# Refining a minibinder against an ATP-binding cassette domain

The surface this binder covers is built around β-strands, which offer backbone hydrogen bonds and a spread of hydrophobic side chains, bordered by helices and polar loops. It belongs to an ATP-binding cassette domain-containing protein from Alphaproteobacteria.

Target sequence: GLFPHMRVADNIAVTLRLLGWKANEIETQVAEMLDMVDLPQDYANRFPHMLSGGQRQRVGVARAIAARPRIVLMDEPLGALDPVTRDSLGSSYRELHDRFGITTLMVTHDIQEAVLMADRIVVMKNGHVLADDTPHTLMMGSDDPDVAALMEVPRRQAERIAALAARNGPASA

Starting binder sequence: DEEEEENEKELAEVVDEIIEDLKSGKLKAKPIALFLEPKGKTKKEEKKQRKRRKMARKIIKEKLKEAGIEPGYLKPSFRRKR

The two are predicted to dock like this:
């Protein structure tokens, strides 16, 4: 989480200071990061306790991307969050990810988290790669029974939604 | 021992491919999930799965460090339930 005793700007700047950036360069980069995560510039001087949970998470993203990394590592990023916050964070991160052109590696044991956030899922069991494909392809079916079992929950949900749509469509014809 | 080495090899190959694609400019900005097996039914199975996830994270970090790639890190904002 964020350092509660540090202002938003200082939280975002941590890696930049470690990399030896000059103070004026840091100020400019922090301002740019706040714009990129849709936070007002005057938030730079606030402390984390003055922010909503969603705003604190946007600052976390700004900190993670401040040095313009080519890749971001996510370590079970949604595991402790309630369902509403998980959905909000996942959607917010995907929007920023698409805007900034970042590659993200996420290690997770939660298939719903992976389907929510990833465009490519590498399924492993006992250290073996069982599948390496998009969420949509994996949900449509797999010859591997372990992959099929893993995808059963999101697949049933998608089928339920499709069935509801089909009932409305064919019945009207 | 031999099984453990083979397990690390397949993960390492996936990570090497991603790093090579990133360096060559082939890898477009897309989230990638390295996901793992259905949750085990016993505490023993869950512990093994947790150890494999820890190993996967370690391999990824080591490979990126060897490649000279400094990643950004996003961890969840944890608070213990009241």
């Amino acid at each position: 989480g964020l350092f509660p005793h540090m202002r938003v700007a200082d939280n975002i700047a941590v890696t930049l200071r470690l990399l030896g950036w000059k103070a004026n360069e840091i100020e400019t980069q922090v301002a740019e990061m706040l714009d990129m995560v849709d936070l007002p510039q005057d938030y730079a001087n606030r402390f984390p306790h003055m922010l909503s949970g969603g705003q604190r998470q946007r600052v976390g993203v700004a900190r993670a991307i401040a040095a313009r990394p080519r890749i971001v590592l996510m370590d079970e990023p949604l595991g402790a969050l309630d369902p509403v916050t998980r959905d909000s964070l996942g959607s917010s991160y995907r929007e920023l990810h698409d805007r900034f052109g970042i590659t993200t590696l996420m290690v997770t044991h939660d298939i719903q988290e992976a389907v929510l956030m990833a465009d490519r899922i590498v399924v492993m069991k006992n250290g073996h790669v069982l599948a390496d494909d998009t969420p949509h392809t994996l949900m449509m079916g797999s010859d591997d029974p372990d992959v099929a079992a893993l995808m059963e929950v999101p697949r049933r949900q998608a089928e339920r939604i499709a069935a509801l749509a089909a009932r409305n469509g064919p019945a009207s014809a | 021992d031999e099984e453990e080495e083979e397990n690390e090899k397949e993960l390492a190959e996936v990570v090497d491919e991603i790093i090579e694609d990133l360096k060559s400019g082939k890898l477009k900005a897309k989230p990638i999930a390295l996901f793992l097996e259905p949750k085990g039914k016993t505490k023993k199975e869950e512990k093994k799965q947790r150890k494999r996830r820890k190993m996967a994270r370690k391999i990824i970090k080591e490979k990126l460090k060897e490649a000279g790639i400094e990643p950004g890190y996003l961890k969840p904002s944890f608070r213990r339930k009241r």

The 82-residue minibinder pairs two strands with those of the target and lays two helices against the adjoining side chains. All structures and binding effects described here are computed, and only experiments could confirm them.

Each round is compared with the parent sequence, the best design up to that point. Substitutions are carried forward only when they improve on it.

## Round 1: K28R

K28R leaves predicted binding about the same. Binder Lys28 sits in a loop with no steady target contact, and arginine only grazes target Thr103. The exchange preserves a positive charge at a position that has little to do with the interface.

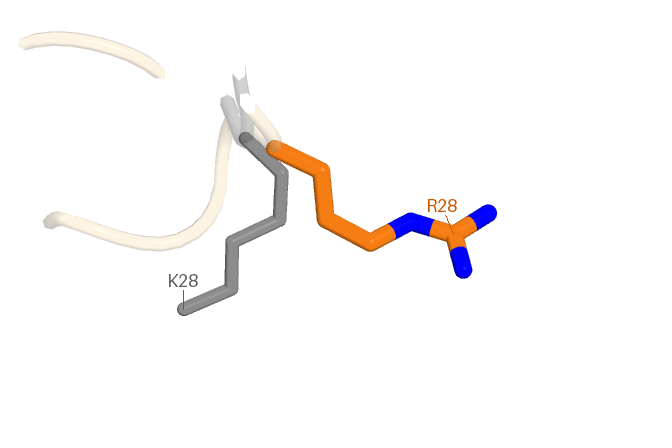
K28R, with the old side chain in gray and the new in orange; target residues, blue in the close-ups, are too distant to be drawn here. The close-ups each come from a single predicted structure, whose polar contacts are dashed; a bond that most other predictions lack is treated as absent in the text.

## Round 2: A29P

With A29P, the modelled interaction is essentially unchanged. In the same binder loop, Ala29 rests on target Gly101, while proline also reaches His97 and Ile102. Nearby, binder Leu27 loses its contact with target Thr103, so the gain and loss may cancel.

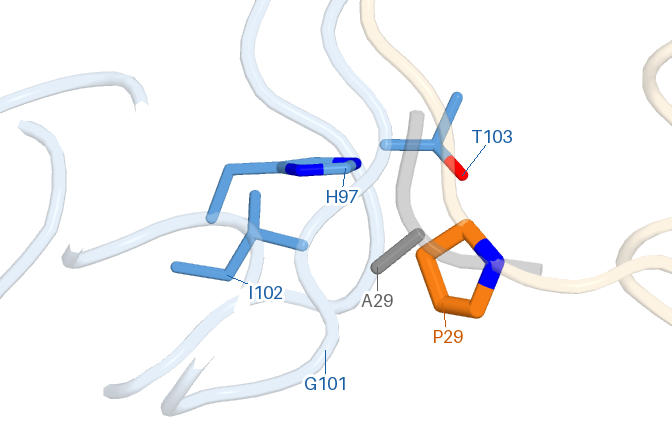
A29P beside target His97, Gly101, Ile102 and Thr103.

## Round 3: N7Y + E10S

N7Y + E10S performs much like the parent sequence in silico. In the binder's first helix, Asn7 touches target Gly127, whereas tyrosine covers Met124 through Gly127 and hydrogen-bonds to the Met124 backbone. Replacing binder Glu10 with serine trades hydrogen bonds to target His128 and Val129 for one to the Gly127 backbone. One substitution may offset the other.

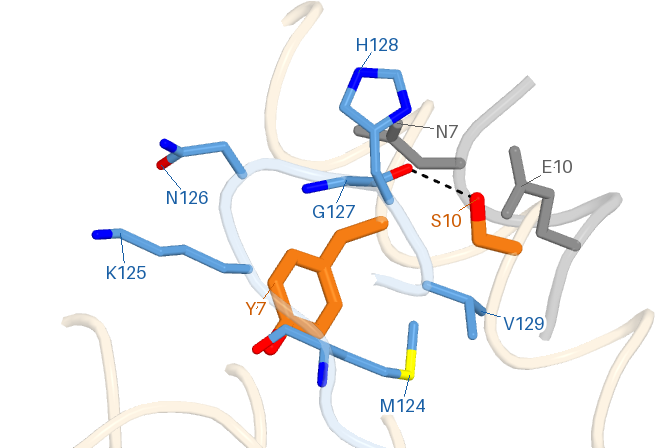
N7Y + E10S along the target segment from Met124 to Val129.

## Round 4: L36G

L36G is expected to hurt binding. Leu36, just beyond the binder's first strand, lies against target Met124. Glycine gives up that contact, although it forms a backbone hydrogen bond with target Thr108. Removing a hydrophobic side chain and loosening the loop probably cost more than the bond returns.

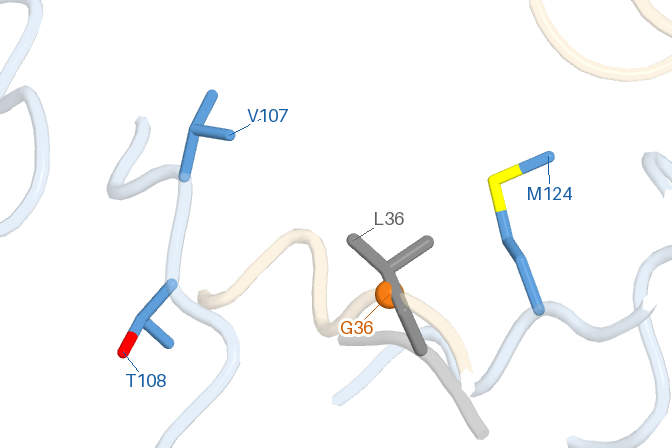
L36G near target Val107, Thr108 and Met124.

## Round 5: P31A + L34I

Predicted binding is stronger with P31A + L34I, and both substitutions enter the parent sequence. They lie in the binder's first strand. Ala31 sheds proline's packing around target His97 and Met117 but keeps its backbone pairing with Asp119 and Arg120. It also adds a hydrogen bond to Asp119, plausibly because alanine has the amide hydrogen that proline lacks.

At binder position 34, isoleucine meets target Leu105 and Met124 instead of Val122 and extends the backbone pairing from Met106 to Thr108. Such β-branched residues generally suit strands. Binder Lys30 also pairs with target Thr104. Fuller strand pairing may explain the gain, but neither substitution can be credited alone.

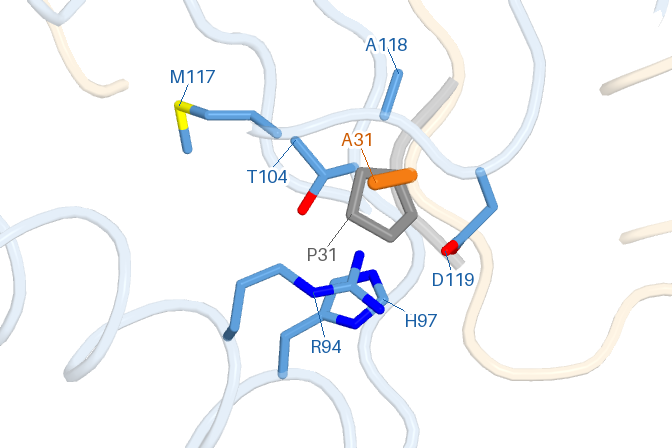
P31A among target His97, Thr104, Met117, Ala118 and Asp119.

## Round 6: I34M + F35V

I34M + F35V makes no clear difference to predicted binding. Binder Met34 keeps isoleucine's contact with target Leu105 but not with Met124. Binder Val35 loses the phenylalanine ring's packing against target Thr108 through Ile111, Val123 and Leu150. Both positions retain their backbone hydrogen bonds, which may be what sustains this strand.

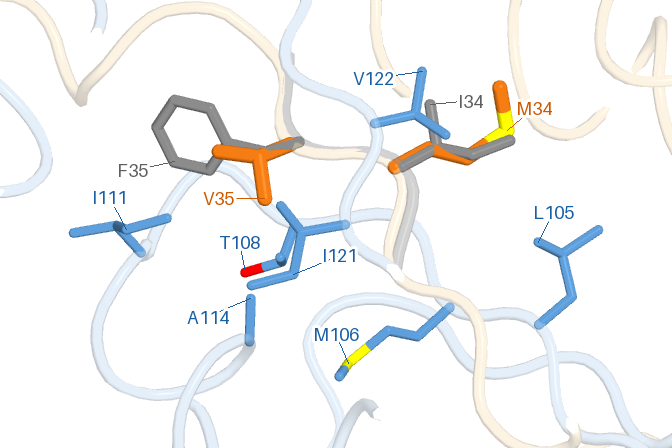
I34M + F35V with target Leu105, Met106, Thr108, Ile111 and Val122.

## Round 7: Y73Q

Y73Q is expected neither to help nor to hurt. Tyr73, in the binder's second strand, leans on target Leu73, while glutamine only brushes Leu73 and Ala64. Binder Lys61 now contacts that same leucine, perhaps making up for the missing ring.

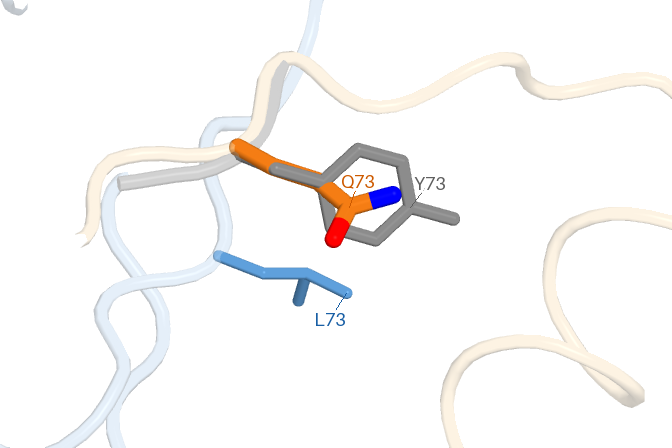
Y73Q next to target Leu73.

## Round 8: I18L + L36K

I18L + L36K underperforms the parent sequence by a wide margin in silico. In the binder's first helix, Leu18 skims target Leu105 and Arg120 much as isoleucine does, but binder Glu17 loses its salt bridge to Arg120. Binder Lys36 keeps leucine's contacts with target Val107 and Thr108 while losing Met124.

A charge may be poorly accommodated beside these hydrophobic residues. That fits the preference for leucine suggested by round 4, although the two substitutions here cannot be separated.

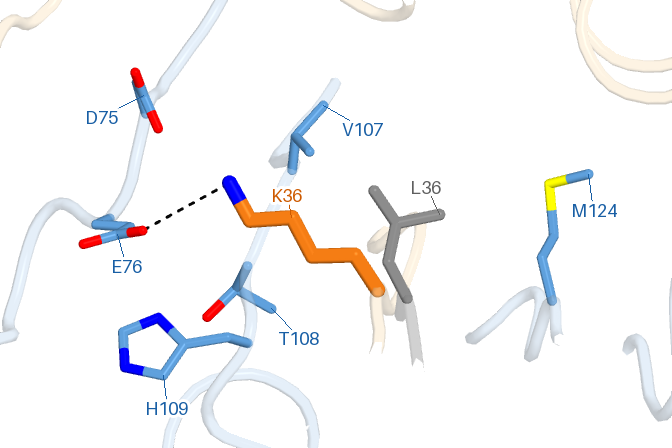
L36K near target Asp75, Glu76, Val107, Thr108 and Met124.

## Round 9: L74F + S77A

The modelled interaction holds level with L74F + S77A. Leu74, in the binder's second strand, sits against target Gly60, Val61, Ala64 and Met74. Phenylalanine exchanges Ala64 for Leu89, so the site remains filled by a hydrophobic group. In the following binder loop, Ser77 faintly touches target Gly1, and alanine makes similarly faint contact with Gln57.

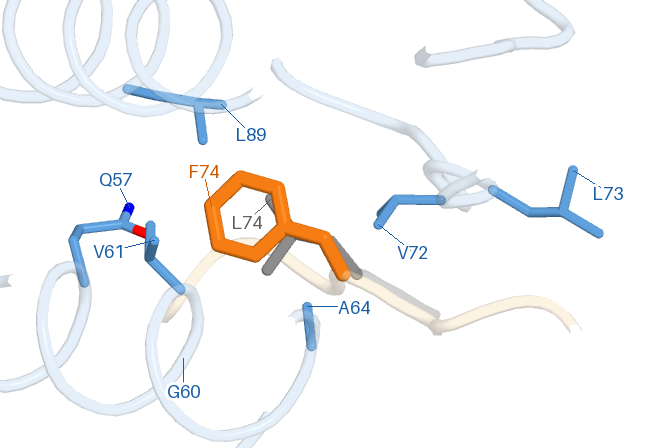
L74F among target Gly60, Val61, Ala64 and Leu89.

## Round 10: I18R

I18R makes predicted binding far weaker. Where binder Ile18 lightly touches target Leu105 and Arg120, arginine forms a salt bridge with Asp132 but brings its positive charge close to Arg120. Binder Glu17 loses its salt bridge to that arginine, and binder Ile34 and Ile60 both lose contact with target Leu105. Repulsion and disturbed hydrophobic packing probably outweigh the new ion pair.

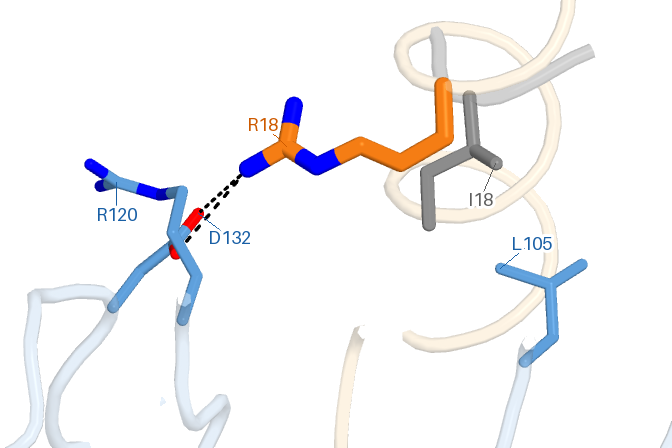
I18R with target Leu105, Arg120 and Asp132.

## Round 11: F35V

On its own, F35V roughly matches the parent sequence in silico. As in round 6, the ring's contacts disappear, including those with target Ile111 and Leu150, while backbone pairing with Val122 and Met124 survives. Valine's preference for strands may compensate. An extensively packed side chain is evidently not always indispensable.

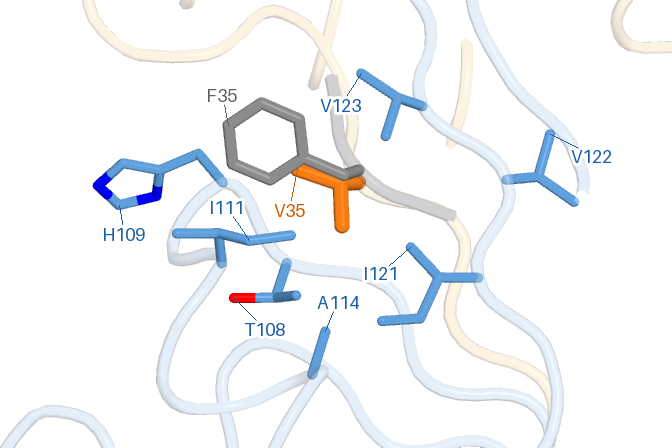
F35V facing target Thr108, His109, Ile111, Val122 and Val123.

## Round 12: L74F

L74F alone leaves predicted binding about where it was. The binder's new ring keeps leucine's contacts with target Gly60, Val61 and Met74 and adds Gln57 and Pro77. It loses Ala64 and the backbone pairing with Asp75. The site appears to accept extra bulk without rewarding it.

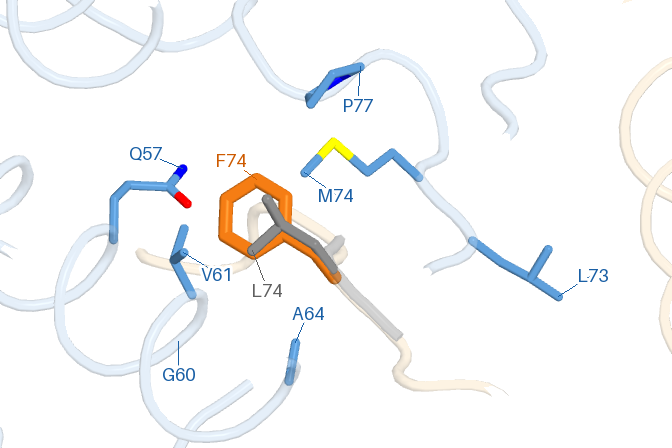
L74F beside target Gln57, Gly60, Val61, Met74 and Pro77.

## Round 13: I69Y + L74F

Combining I69Y + L74F has little effect on the modelled interaction. In a binder loop, Ile69 just reaches target Ile71, whereas tyrosine lies against Arg70. Binder Phe74 again trades target Ala64 for Leu89. Elsewhere, target Leu105 gains binder Ile18 as a partner but loses Ile34 and Ile60, suggesting that packing is merely redistributed.

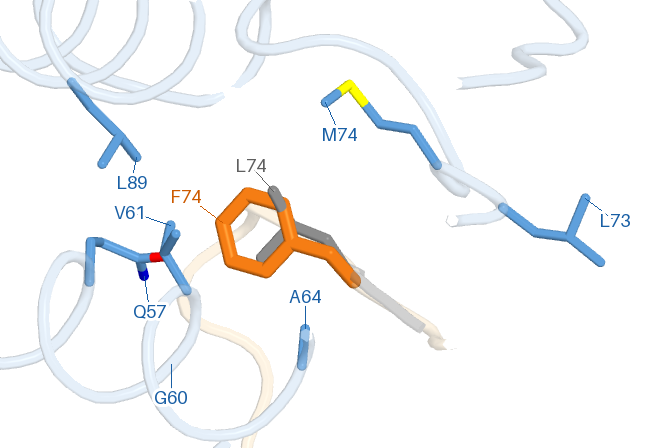
L74F with target Gly60, Val61, Met74 and Leu89.

## Round 14: L22F + A31K

Predicted binding stays much the same with L22F + A31K. In the binder's first helix, Phe22 adds target Thr103 to leucine's contacts with Arg70 and Ile71 but drops a hydrogen bond to Arg70. Binder Lys31 retains alanine's backbone bonds, packs around target His97 and forms salt bridges with Asp98 and Asp119. The added contacts bring no evident benefit, perhaps because pairing charges means stripping water from them.

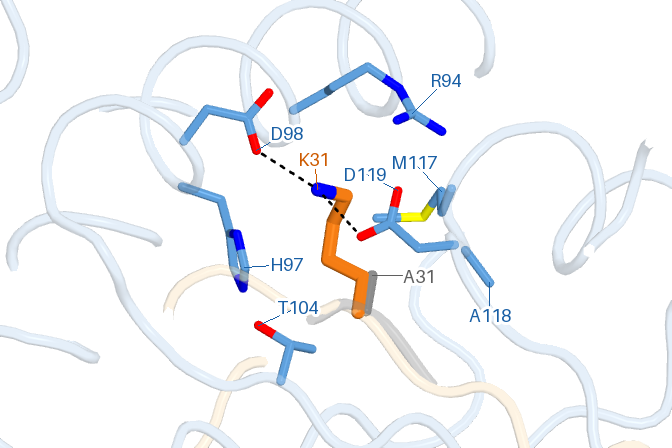
A31K near target His97, Asp98, Met117 and Asp119.

## Round 15: I60M

I60M performs on a par with the parent sequence in silico. Ile60, in the binder's second helix, covers target Leu73 and Leu105, and methionine extends to Val107 as well. Both suit this hydrophobic patch, and the cost of ordering a more flexible side chain may offset its longer reach.

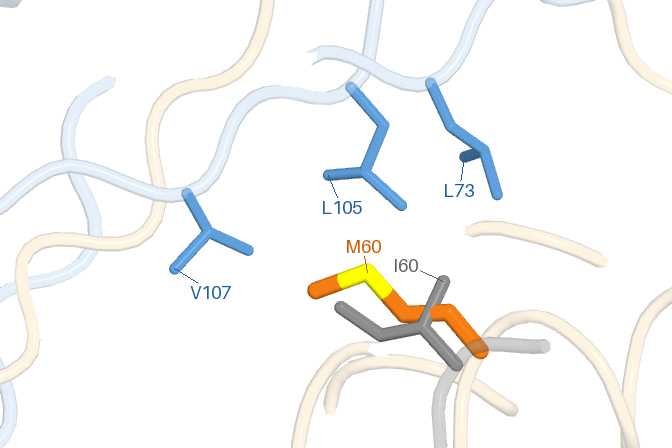
I60M against target Leu73, Leu105 and Val107.

## Round 16: L74Y

L74Y brings no appreciable change in predicted binding. Like leucine, binder Tyr74 contacts target Gly60, Val61 and Met74. It loses Ala64, reaches Pro77 and hydrogen-bonds to Gln57. Together with the phenylalanine variants, this suggests that the site tolerates several large, mostly hydrophobic side chains.

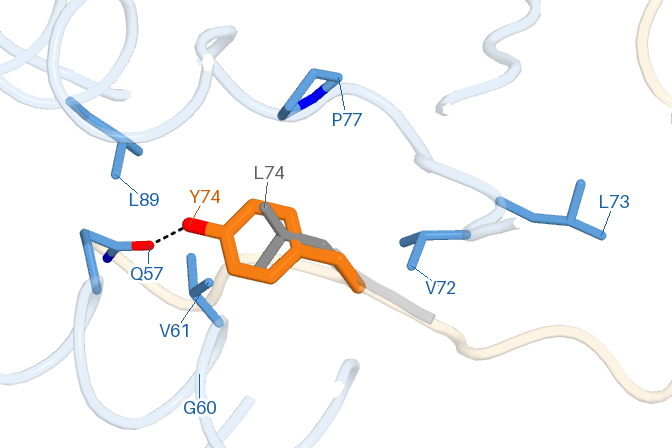
L74Y among target Gln57, Gly60, Val61 and Pro77.

## Round 17: I34E + K81R

The modelled interaction gets much weaker with I34E + K81R. Binder Glu34 loses isoleucine's packing against target Leu105 and Met124 and its backbone pairing with Met106 and Thr108, leaving only a glancing contact with Thr108. Near the binder's end, Arg81 forms a salt bridge with target Glu76, where lysine has no steady partner. A carboxylate in a hydrophobic strand site is the likelier cause, although it is not tested alone.

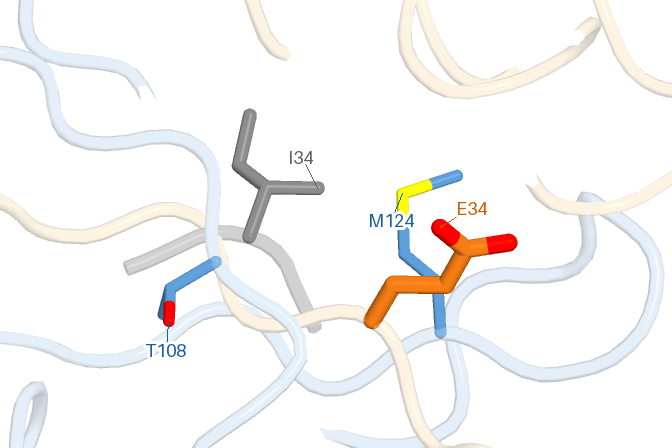
I34E near target Thr108 and Met124, with the old binder superimposed on the new pose.

## Round 18: S77A

S77A alone outperforms the parent sequence in silico and is carried forward. In place of serine's faint contact with target Gly1, binder Ala77 settles against Arg56 and Gln57 in a target helix, and its backbone hydrogen-bonds to Gln57. Binder Arg53 gains a hydrogen bond to target His109, while binder Arg57 loses its salt bridge to target Asp75 and binder Leu36 leaves target Met124.

A methyl group may fit this helix better than a hydroxyl. Since the same substitution gives no gain alongside L74F in round 9, its benefit seems to depend on the residue at binder position 74.

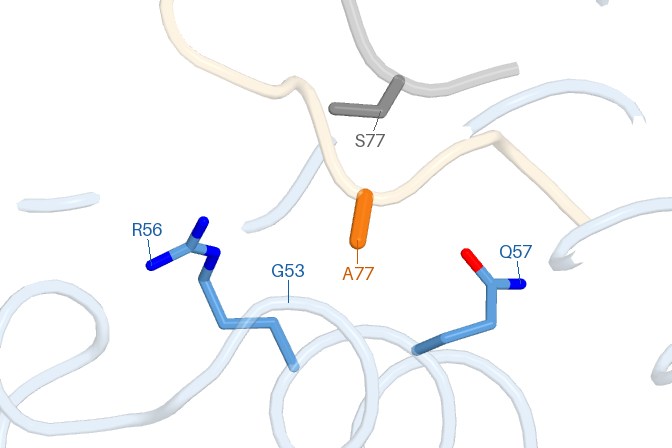
S77A beside target Gly53, Arg56 and Gln57, with the old binder superimposed on the new pose.

## What the target wants from a binder

The best design carries P31A + L34I + S77A. Its predicted binding is stronger than that of the starting design, and its interface is modelled with confidence.

Final sequence: DEEEEENEKELAEVVDEIIEDLKSGKLKAKAIAIFLEPKGKTKKEEKKQRKRRKMARKIIKEKLKEAGIEPGYLKPAFRRKR

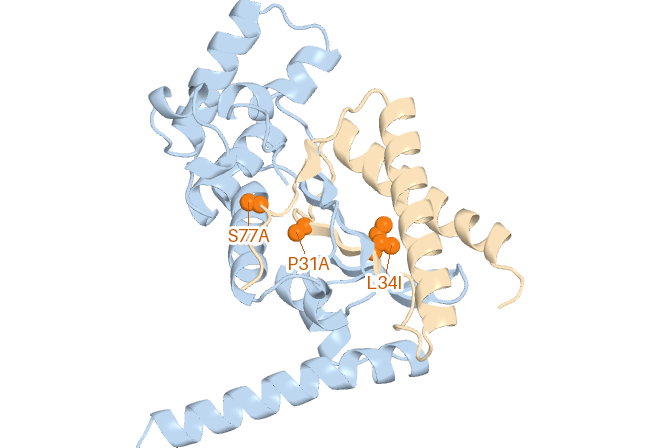
The whole final complex, with the target in pale blue, the binder in pale orange and side chains that differ from the start as orange spheres.

The predictions favor extensive backbone pairing. Binder residues 30 to 36 run between target segments Thr104 to Thr108 and Asp119 to Met124, while binder Gly72 and Leu74 pair along target Ile71 to Asp75. Within the first stretch, Ala31 and Ile34 are favored together, position 35 accepts phenylalanine or valine, and leucine is the best residue tried at 36.

Around the strands, the models favor hydrophobic binder residues: isoleucine at 18, isoleucine or methionine at 60, and a large side chain at 74. Aromatics are tolerated there, but the gain from the small Ala77 appears only with Leu74.

The changes to avoid are glycine at binder position 36, arginine at 18 and, on evidence from paired substitutions, charged residues at 34 or 36. Added salt bridges and larger rings bring no predicted gain in these rounds. The models instead favor intact strand pairing and nonpolar cover for target Leu73, Leu105 and Val107.